Engineer: The target is an HhH-GPD domain-containing protein: MLHWFSVDHNDFTKMAAKYGPKLRSALLALPGVGEETADSLLVYVFDQPAFIADKYARNLFSFLGYRRIDTYAKLKRRIKLPANFDDRDAQEFHGLIDEFGKQCKTREQFQKSFLASFSLKNSD

The starting nanobody, numbered sequentially along the chain: QVQLQESGGGLVQAGGSLRLSCAVSGINRPFSNGYWYRQAPGKQRELVAIILIVGITLYADSAKGRFTISRDNTKNTVYLQMDNLKPEDTAVYYCNADYRGRGYWGQGTQVTVSS

Here is the predicted structure of the unmutated complex.
Amino acid sequence: MLHWFSVDHNDFTKMAAKYGPKLRSALLALPGVGEETADSLLVYVFDQPAFIADKYARNLFSFLGYRRIDTYAKLKRRIKLPANFDDRDAQEFHGLIDEFGKQCKTREQFQKSFLASFSLKNSD
Amino acid sequence: QVQLQESGGGLVQAGGSLRLSCAVSGINRPFSNGYWYRQAPGKQRELVAIILIVGITLYADSAKGRFTISRDNTKNTVYLQMDNLKPEDTAVYYCNADYRGRGYWGQGTQVTVSS
């Protein structure tokens, strides 16, 4: 991690204001920062909304019937965030997916869950 | 403080339609996930439809193709559009919403579908 993570919270706010809509791209340019890390930093450090399309999310949506979501980017492109979705919504959504995913890592475990009898409005 | 109020229930002929509403008050930002449950006399309460905070909808087999859950975050309201109603859809319908890590329930609205 570069030096700009060594500052206090006020400096994170100043850095977010400096980069504006380019903040995600700036994070991705850092060595060792992939898409999941960048989106996690947006949500938890920079108080910005983002969908964290992590492994638990990809498992869950795959079990629910989404196809062609085998990469972070593919799932992220499929999920549209509502206009008033904020960082707190993003944290709650990520946490709920994480909590479910700890219990349902395999299709066999998913089939035992309450969601097994539910399906999307339309087939993917 | 957080309160959910269902409306739109009533008596309807088989094949007809109803739209249920659930207004969520006492909140200062949108609720997270929204849910509709129902409970027929003598049966356990069952989950019928889910709407995630990101707008994705999920349906139980008994509801798929006939029911549509939706939300309006500017009104803090969850809806259930019920079409092609059948007598077996007769139940008390409850909304449920997640807010700040807690689930909240409405009082329920009666839906009665006559043959």

Analyst: All structures and binding effects here are model predictions, not experimental findings.

Engineer: True or false: T57E, in the binder's CDR2, weakens binding.

Analyst: False, predicted binding becomes far stronger. Thr57 only grazes the target's Ser119, Leu120 and Lys121. Glu57 packs against Lys121, forming a salt bridge and a backbone-to-backbone hydrogen bond with it. That charge pairing probably anchors the loop, outweighing the lost contact between binder Leu52 and target Phe61. T57E enters the parent sequence.

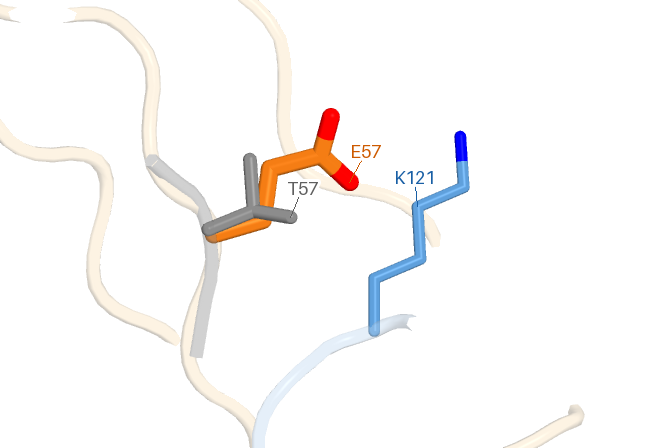
T57E beside target Lys121, with the old side chain gray, the new one orange and target residues blue. Each close-up shows one of several predicted models, with close polar atoms joined by dashes; only those that persist from model to model count as bonds in the text.

Engineer: How does S32Y, in CDR1, compare with the parent sequence?

Analyst: It probably underperforms by a wide margin. Ser32 just brushes target Glu92. Tyr32 packs against Asp89, Glu92 and Phe93 and hydrogen-bonds to the backbone of Asp89 and Phe93, but binder Ile53 loses Phe93. The ring may be crowding out a more useful hydrophobic contact, so Ser32 stays.

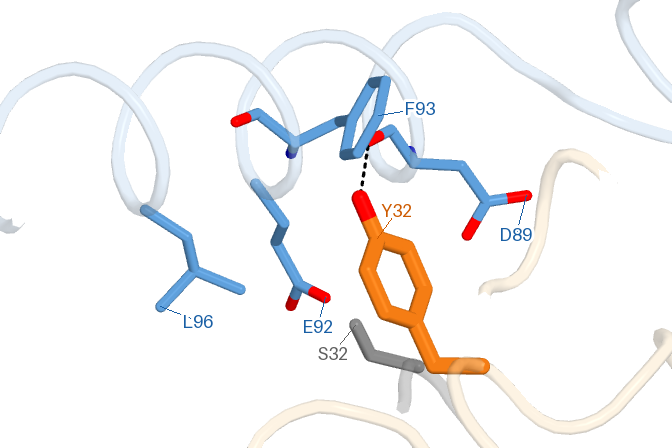
S32Y with target Asp89, Glu92, Phe93 and Leu96.

Engineer: Is a variant with I53T, I56F and L58D in CDR2, plus D98F in CDR3, going to bind worse?

Analyst: Yes, far worse in the prediction, with no reliable bound pose. In the parent sequence, Ile53 rests on target Phe85, Asp89 and Phe93, Ile56 on Phe61, and Leu58 on Leu64, Phe118 and Leu120, while Asp98 hardly reaches Glu92. Putting a carboxylate among hydrophobic residues at 58 is a plausible cost, but no substitution can be blamed individually. All are dropped.

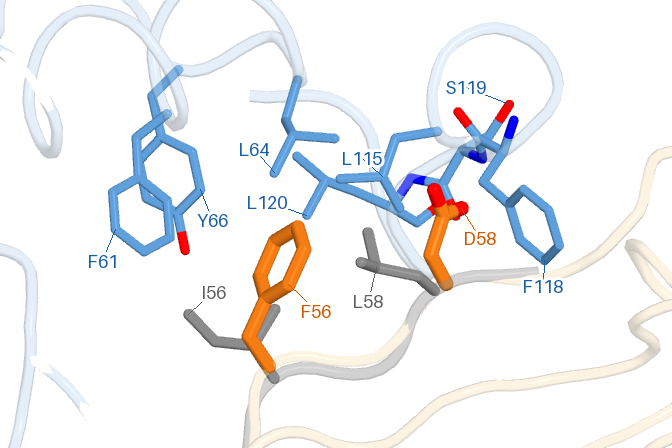
L58D and I56F, laid onto the earlier design's pose, near target Phe61, Leu64, Phe118 and Leu120.

Engineer: Would G101S, in CDR3, disrupt binding?

Analyst: No, predicted binding looks undisturbed. Glycine and serine both only skim target Glu92, so the added hydroxyl seems to find nothing useful to do. Gly101 remains.

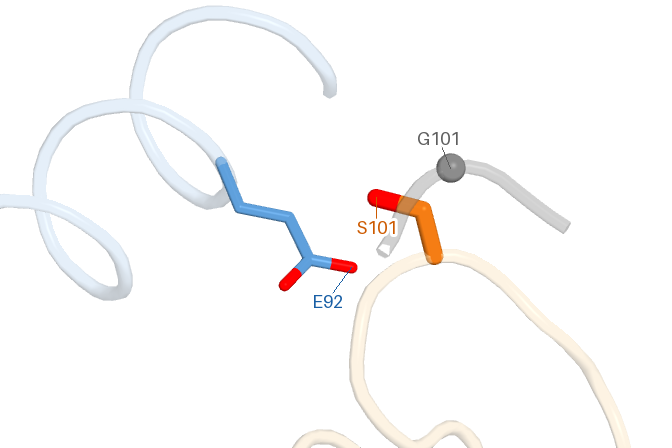
G101S near target Glu92.

Engineer: Any binding benefit from N33Y in CDR1 together with L52F, E57L and Y59F in CDR2?

Analyst: None. The set is a large predicted liability, and the model cannot place the binder confidently. Beforehand, Asn33 and Leu52 lightly touch target Leu96 and Phe93 respectively, Glu57 pairs with Lys121, and Tyr59 packs on Lys121 while bonding to Ser119 through the backbone. Leucine cannot keep the salt bridge, which may contribute, though the effects are inseparable. The parent sequence stands.

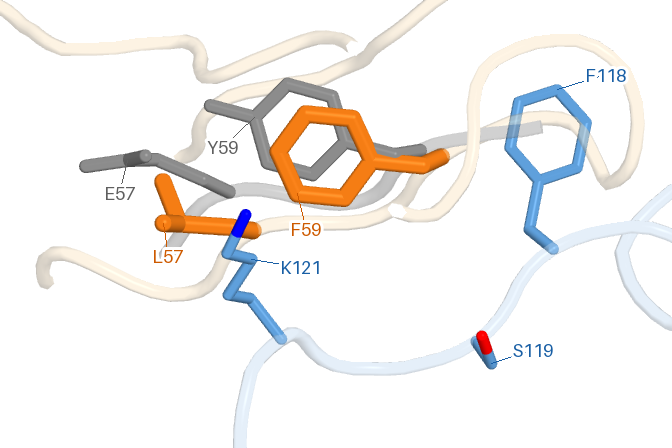
Y59F and E57L with target Phe118, Ser119 and Lys121.

Engineer: Does R100H, in CDR3, reduce the binder's hold on the target?

Analyst: No, the modelled hold is about the same. Arg100 lies near the target's similarly charged Arg88, whereas His100 only grazes Glu92. Easing that apparent repulsion brings no clear gain, so Arg100 stays.

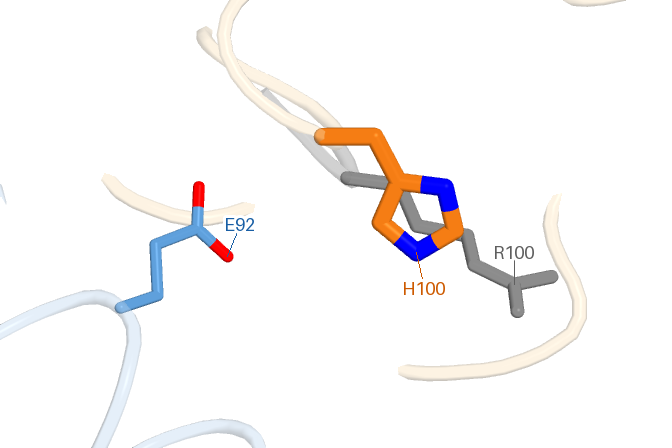
R100H near target Glu92.

Engineer: True or false: R29N, in CDR1, makes this a weaker binder.

Analyst: False; predicted binding barely shifts. Arg29 forms salt bridges with target Asp86 and Asp89, but also presses against the positive Arg88. Asn29 gives all that up for a faint touch on Asp86, and binder Leu52 regains Phe61. The lost attraction and lost repulsion may roughly cancel. It is not carried forward.

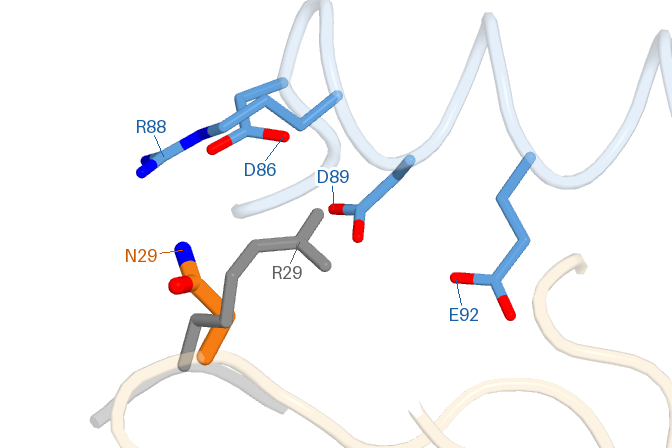
R29N with target Asp86, Arg88, Asp89 and Glu92.

Engineer: Evaluate I56T, in CDR2, against the parent sequence.

Analyst: It probably matches it. Ile56 packs against target Phe61, while Thr56 instead contacts Tyr66 and hydrogen-bonds to it. A polar interaction appears to replace a hydrophobic one at about equal value. Ile56 is retained.

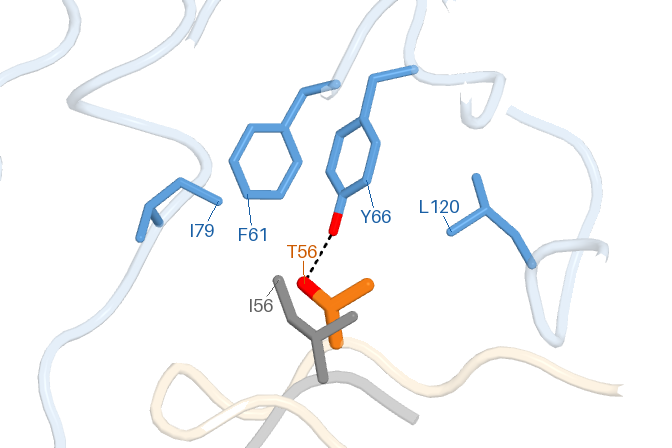
I56T with target Phe61, Tyr66, Ile79 and Leu120.

Engineer: Is the R29K variant, in CDR1, going to bind worse?

Analyst: No, it is predicted to bind better. Lys29 keeps the salt bridge to target Asp89 and, although it loses the one to Asp86, no longer crowds Arg88. Lysine seems to preserve some attraction without the repulsion, whereas asparagine sheds both. R29K joins T57E in the parent sequence.

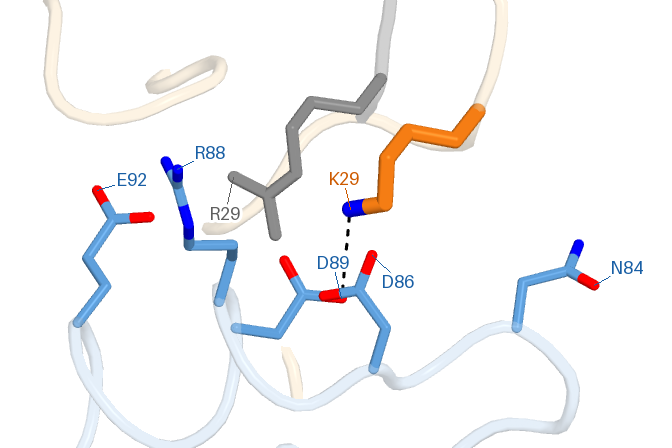
R29K with target Asn84, Asp86, Arg88 and Asp89.

Engineer: Would G101Q, in CDR3, disrupt binding?

Analyst: No, computed binding is essentially level. In the current parent sequence, the backbone of Gly101 hydrogen-bonds to target Glu92. Gln101 packs against that residue instead, apparently an even trade. Gly101 stays.

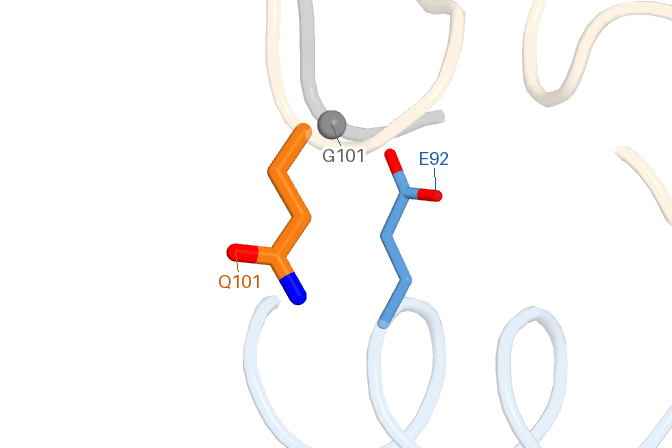
G101Q beside target Glu92.

Engineer: Any benefit from I53F, in CDR2?

Analyst: None, it is a predicted liability. Ile53 contacts target Phe85, Asp89 and Phe93. The phenyl ring keeps Phe85 and Asp89 but exchanges Phe93 for Pro82. Elsewhere, binder Val54 gains Phe85, and framework Leu47 loses target Phe114. The ring may fit poorly enough to nudge the binder out of position, and it is not adopted.

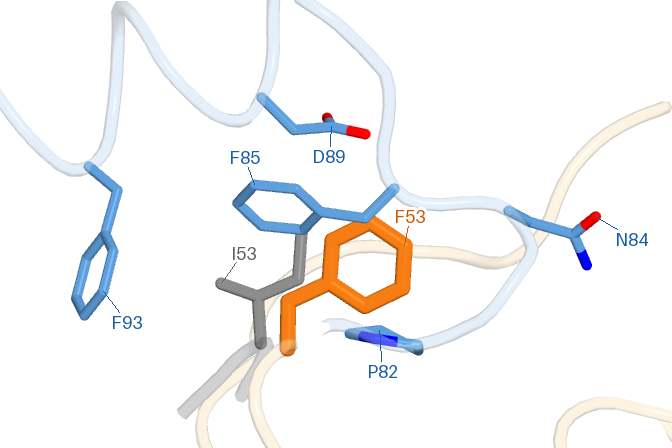
I53F with target Pro82, Phe85, Asp89 and Phe93.

Engineer: Does I50A, in CDR2, loosen the hold on the target?

Analyst: Yes, the predicted hold is greatly reduced, and no dependable pose emerges. Ile50 lies against target Phe118. Trimming it to a methyl group could leave a cavity there or remove support for the binder's own loop; the contacts cannot tell which. Ile50 is kept.

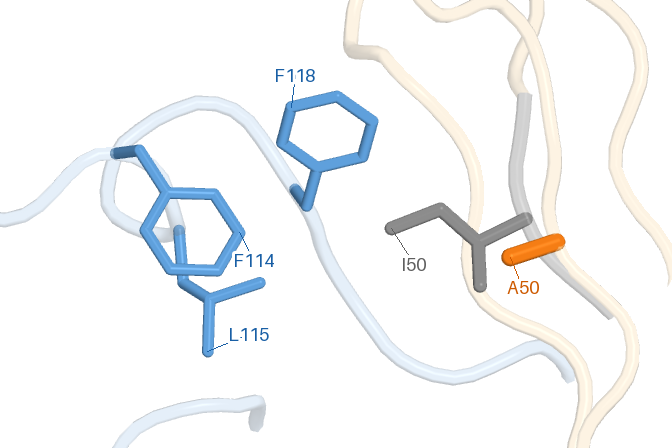
I50A with target Phe114, Leu115 and Phe118.

Engineer: True or false: I53Y, in CDR2, weakens binding.

Analyst: True, it is predicted to be weaker. Like phenylalanine, tyrosine keeps target Phe85 and Asp89 and reaches Pro82 at the expense of Phe93. Binder Val54 again gains Phe85 and Leu47 loses Phe114, and framework Asp61 also loses its backbone hydrogen bond with target Ser117. Both rings behave alike, suggesting that this site prefers isoleucine's compact, branched shape. Ile53 stays.

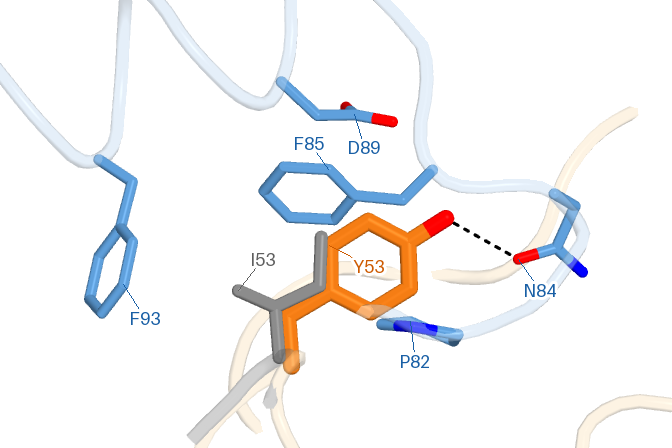
I53Y with target Pro82, Phe85, Asp89 and Phe93.

Engineer: How does K29I, in CDR1, fare against the parent sequence?

Analyst: It probably underperforms badly. The salt bridge to target Asp89 disappears, and Ile29 scarcely touches Arg88. Binder Pro30 also loses target Asn84, and binder Asp61 its bond to Ser117. Since asparagine is tolerated without a salt bridge, lost charge may be only part of the cause: a branched hydrophobic side chain could suit these polar surroundings poorly. Lys29 remains.

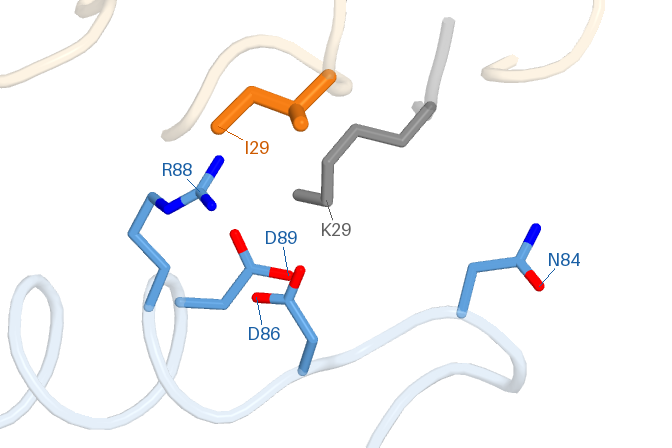
K29I with target Asn84, Asp86, Arg88 and Asp89.

Engineer: Is a variant with P30Y in CDR1, V54I and L58I in CDR2, and Y99F in CDR3 going to bind worse?

Analyst: No, the prediction is better. Tyr30 keeps proline's contact with target Asn84 and adds hydrogen bonds to the backbone of Ala83 and Phe85. Ile54 still sits on Ile79 and Phe93, and Ile58 on Leu64, Phe118 and Leu120. Phe99 grazes Glu92, where tyrosine has no steady contact.

Elsewhere, binder Lys29 now packs on Asn84 and bonds to its backbone, and Leu52 regains Phe61, while Ile50 loses its packing on Phe118 and Lys64 its packing on Ser119. Better CDR1 anchoring may help, but this step cannot apportion credit. All four substitutions enter the parent sequence.

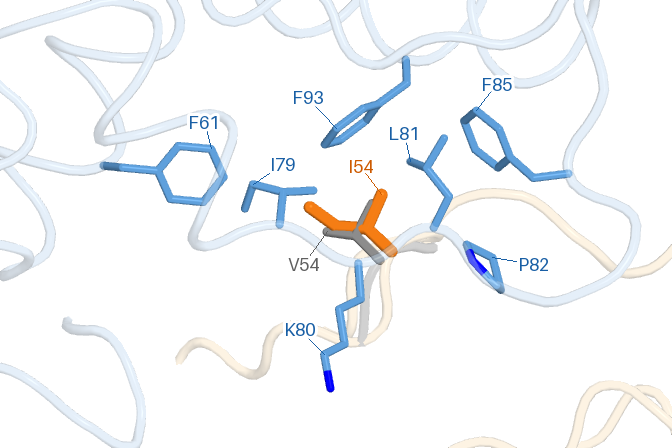
V54I with target Phe61, Ile79, Phe85 and Phe93.

Engineer: Would F99Y, restoring tyrosine in CDR3, disrupt binding?

Analyst: Yes, predicted binding suffers. The light touch on target Glu92 goes, and neighboring binder Arg100 loses its salt bridge to Asp86, its packing on Arg88 and its backbone hydrogen bond to Glu92. Binder Tyr30 gains a bond to the Asn84 backbone, evidently not enough to compensate. This reversal isolates position 99, suggesting that phenylalanine helps indirectly by positioning CDR3. Phe99 stays.

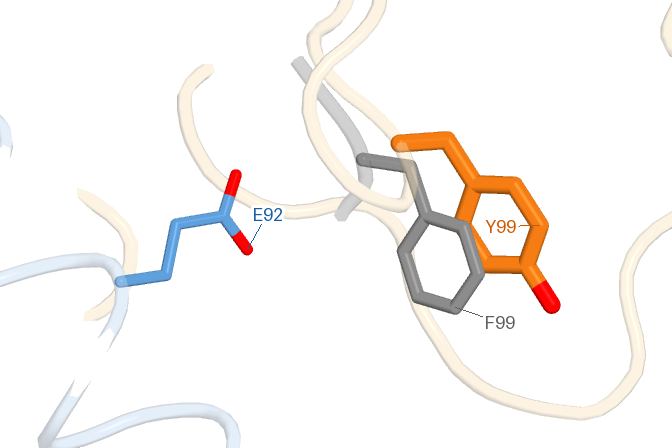
F99Y near target Glu92.

Engineer: Which design is best overall?

Analyst: The one carrying R29K, P30Y, V54I, T57E, L58I and Y99F. It has a confidently modelled interface and is predicted to bind far better than the starting nanobody.

Its sequence is: QVQLQESGGGLVQAGGSLRLSCAVSGINKYFSNGYWYRQAPGKQRELVAIILIIGIEIYADSAKGRFTISRDNTKNTVYLQMDNLKPEDTAVYYCNADFRGRGYWGQGTQVTVSS

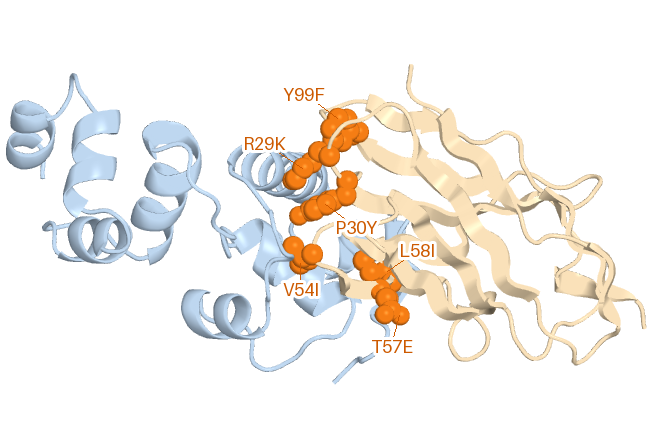
The final complex, with the target pale blue, the binder pale orange and side chains that differ from the start as orange spheres.

Engineer: What does this target want from a binder?

Analyst: The predictions favor a hydrophobic center with polar anchors on either side. Binder Leu52, Ile53, Ile54, Ile56 and Ile58 cover the target's Phe61, Leu64, Ile79, Phe85, Phe93, Phe118 and Leu120, while framework Leu47 and Ala60 also meet Phe118. Aliphatic side chains suit this surface, though 56 tolerates threonine. Position 50 favors isoleucine over alanine, perhaps as internal support, since its Phe118 contact is absent from the final design.

On one side, the models favor glutamate at binder position 57 against target Lys121, alongside hydrogen bonds from Tyr59, Asp61 and Lys64 to the strand region around target Ser119. On the other, they favor lysine at 29 facing target Asp86 and Asp89, and phenylalanine at 99, which seems to help Arg100 engage that acidic patch. Tyr30 adds bonds to the target backbone, although its separate value is untested, and 101 accepts glycine, serine or glutamine.

The predictions argue against tyrosine at 32, aromatic rings at 53, isoleucine at 29 and shrinking 50 to alanine. They also counsel caution with combinations that put a charge at 58 or remove the one at 57.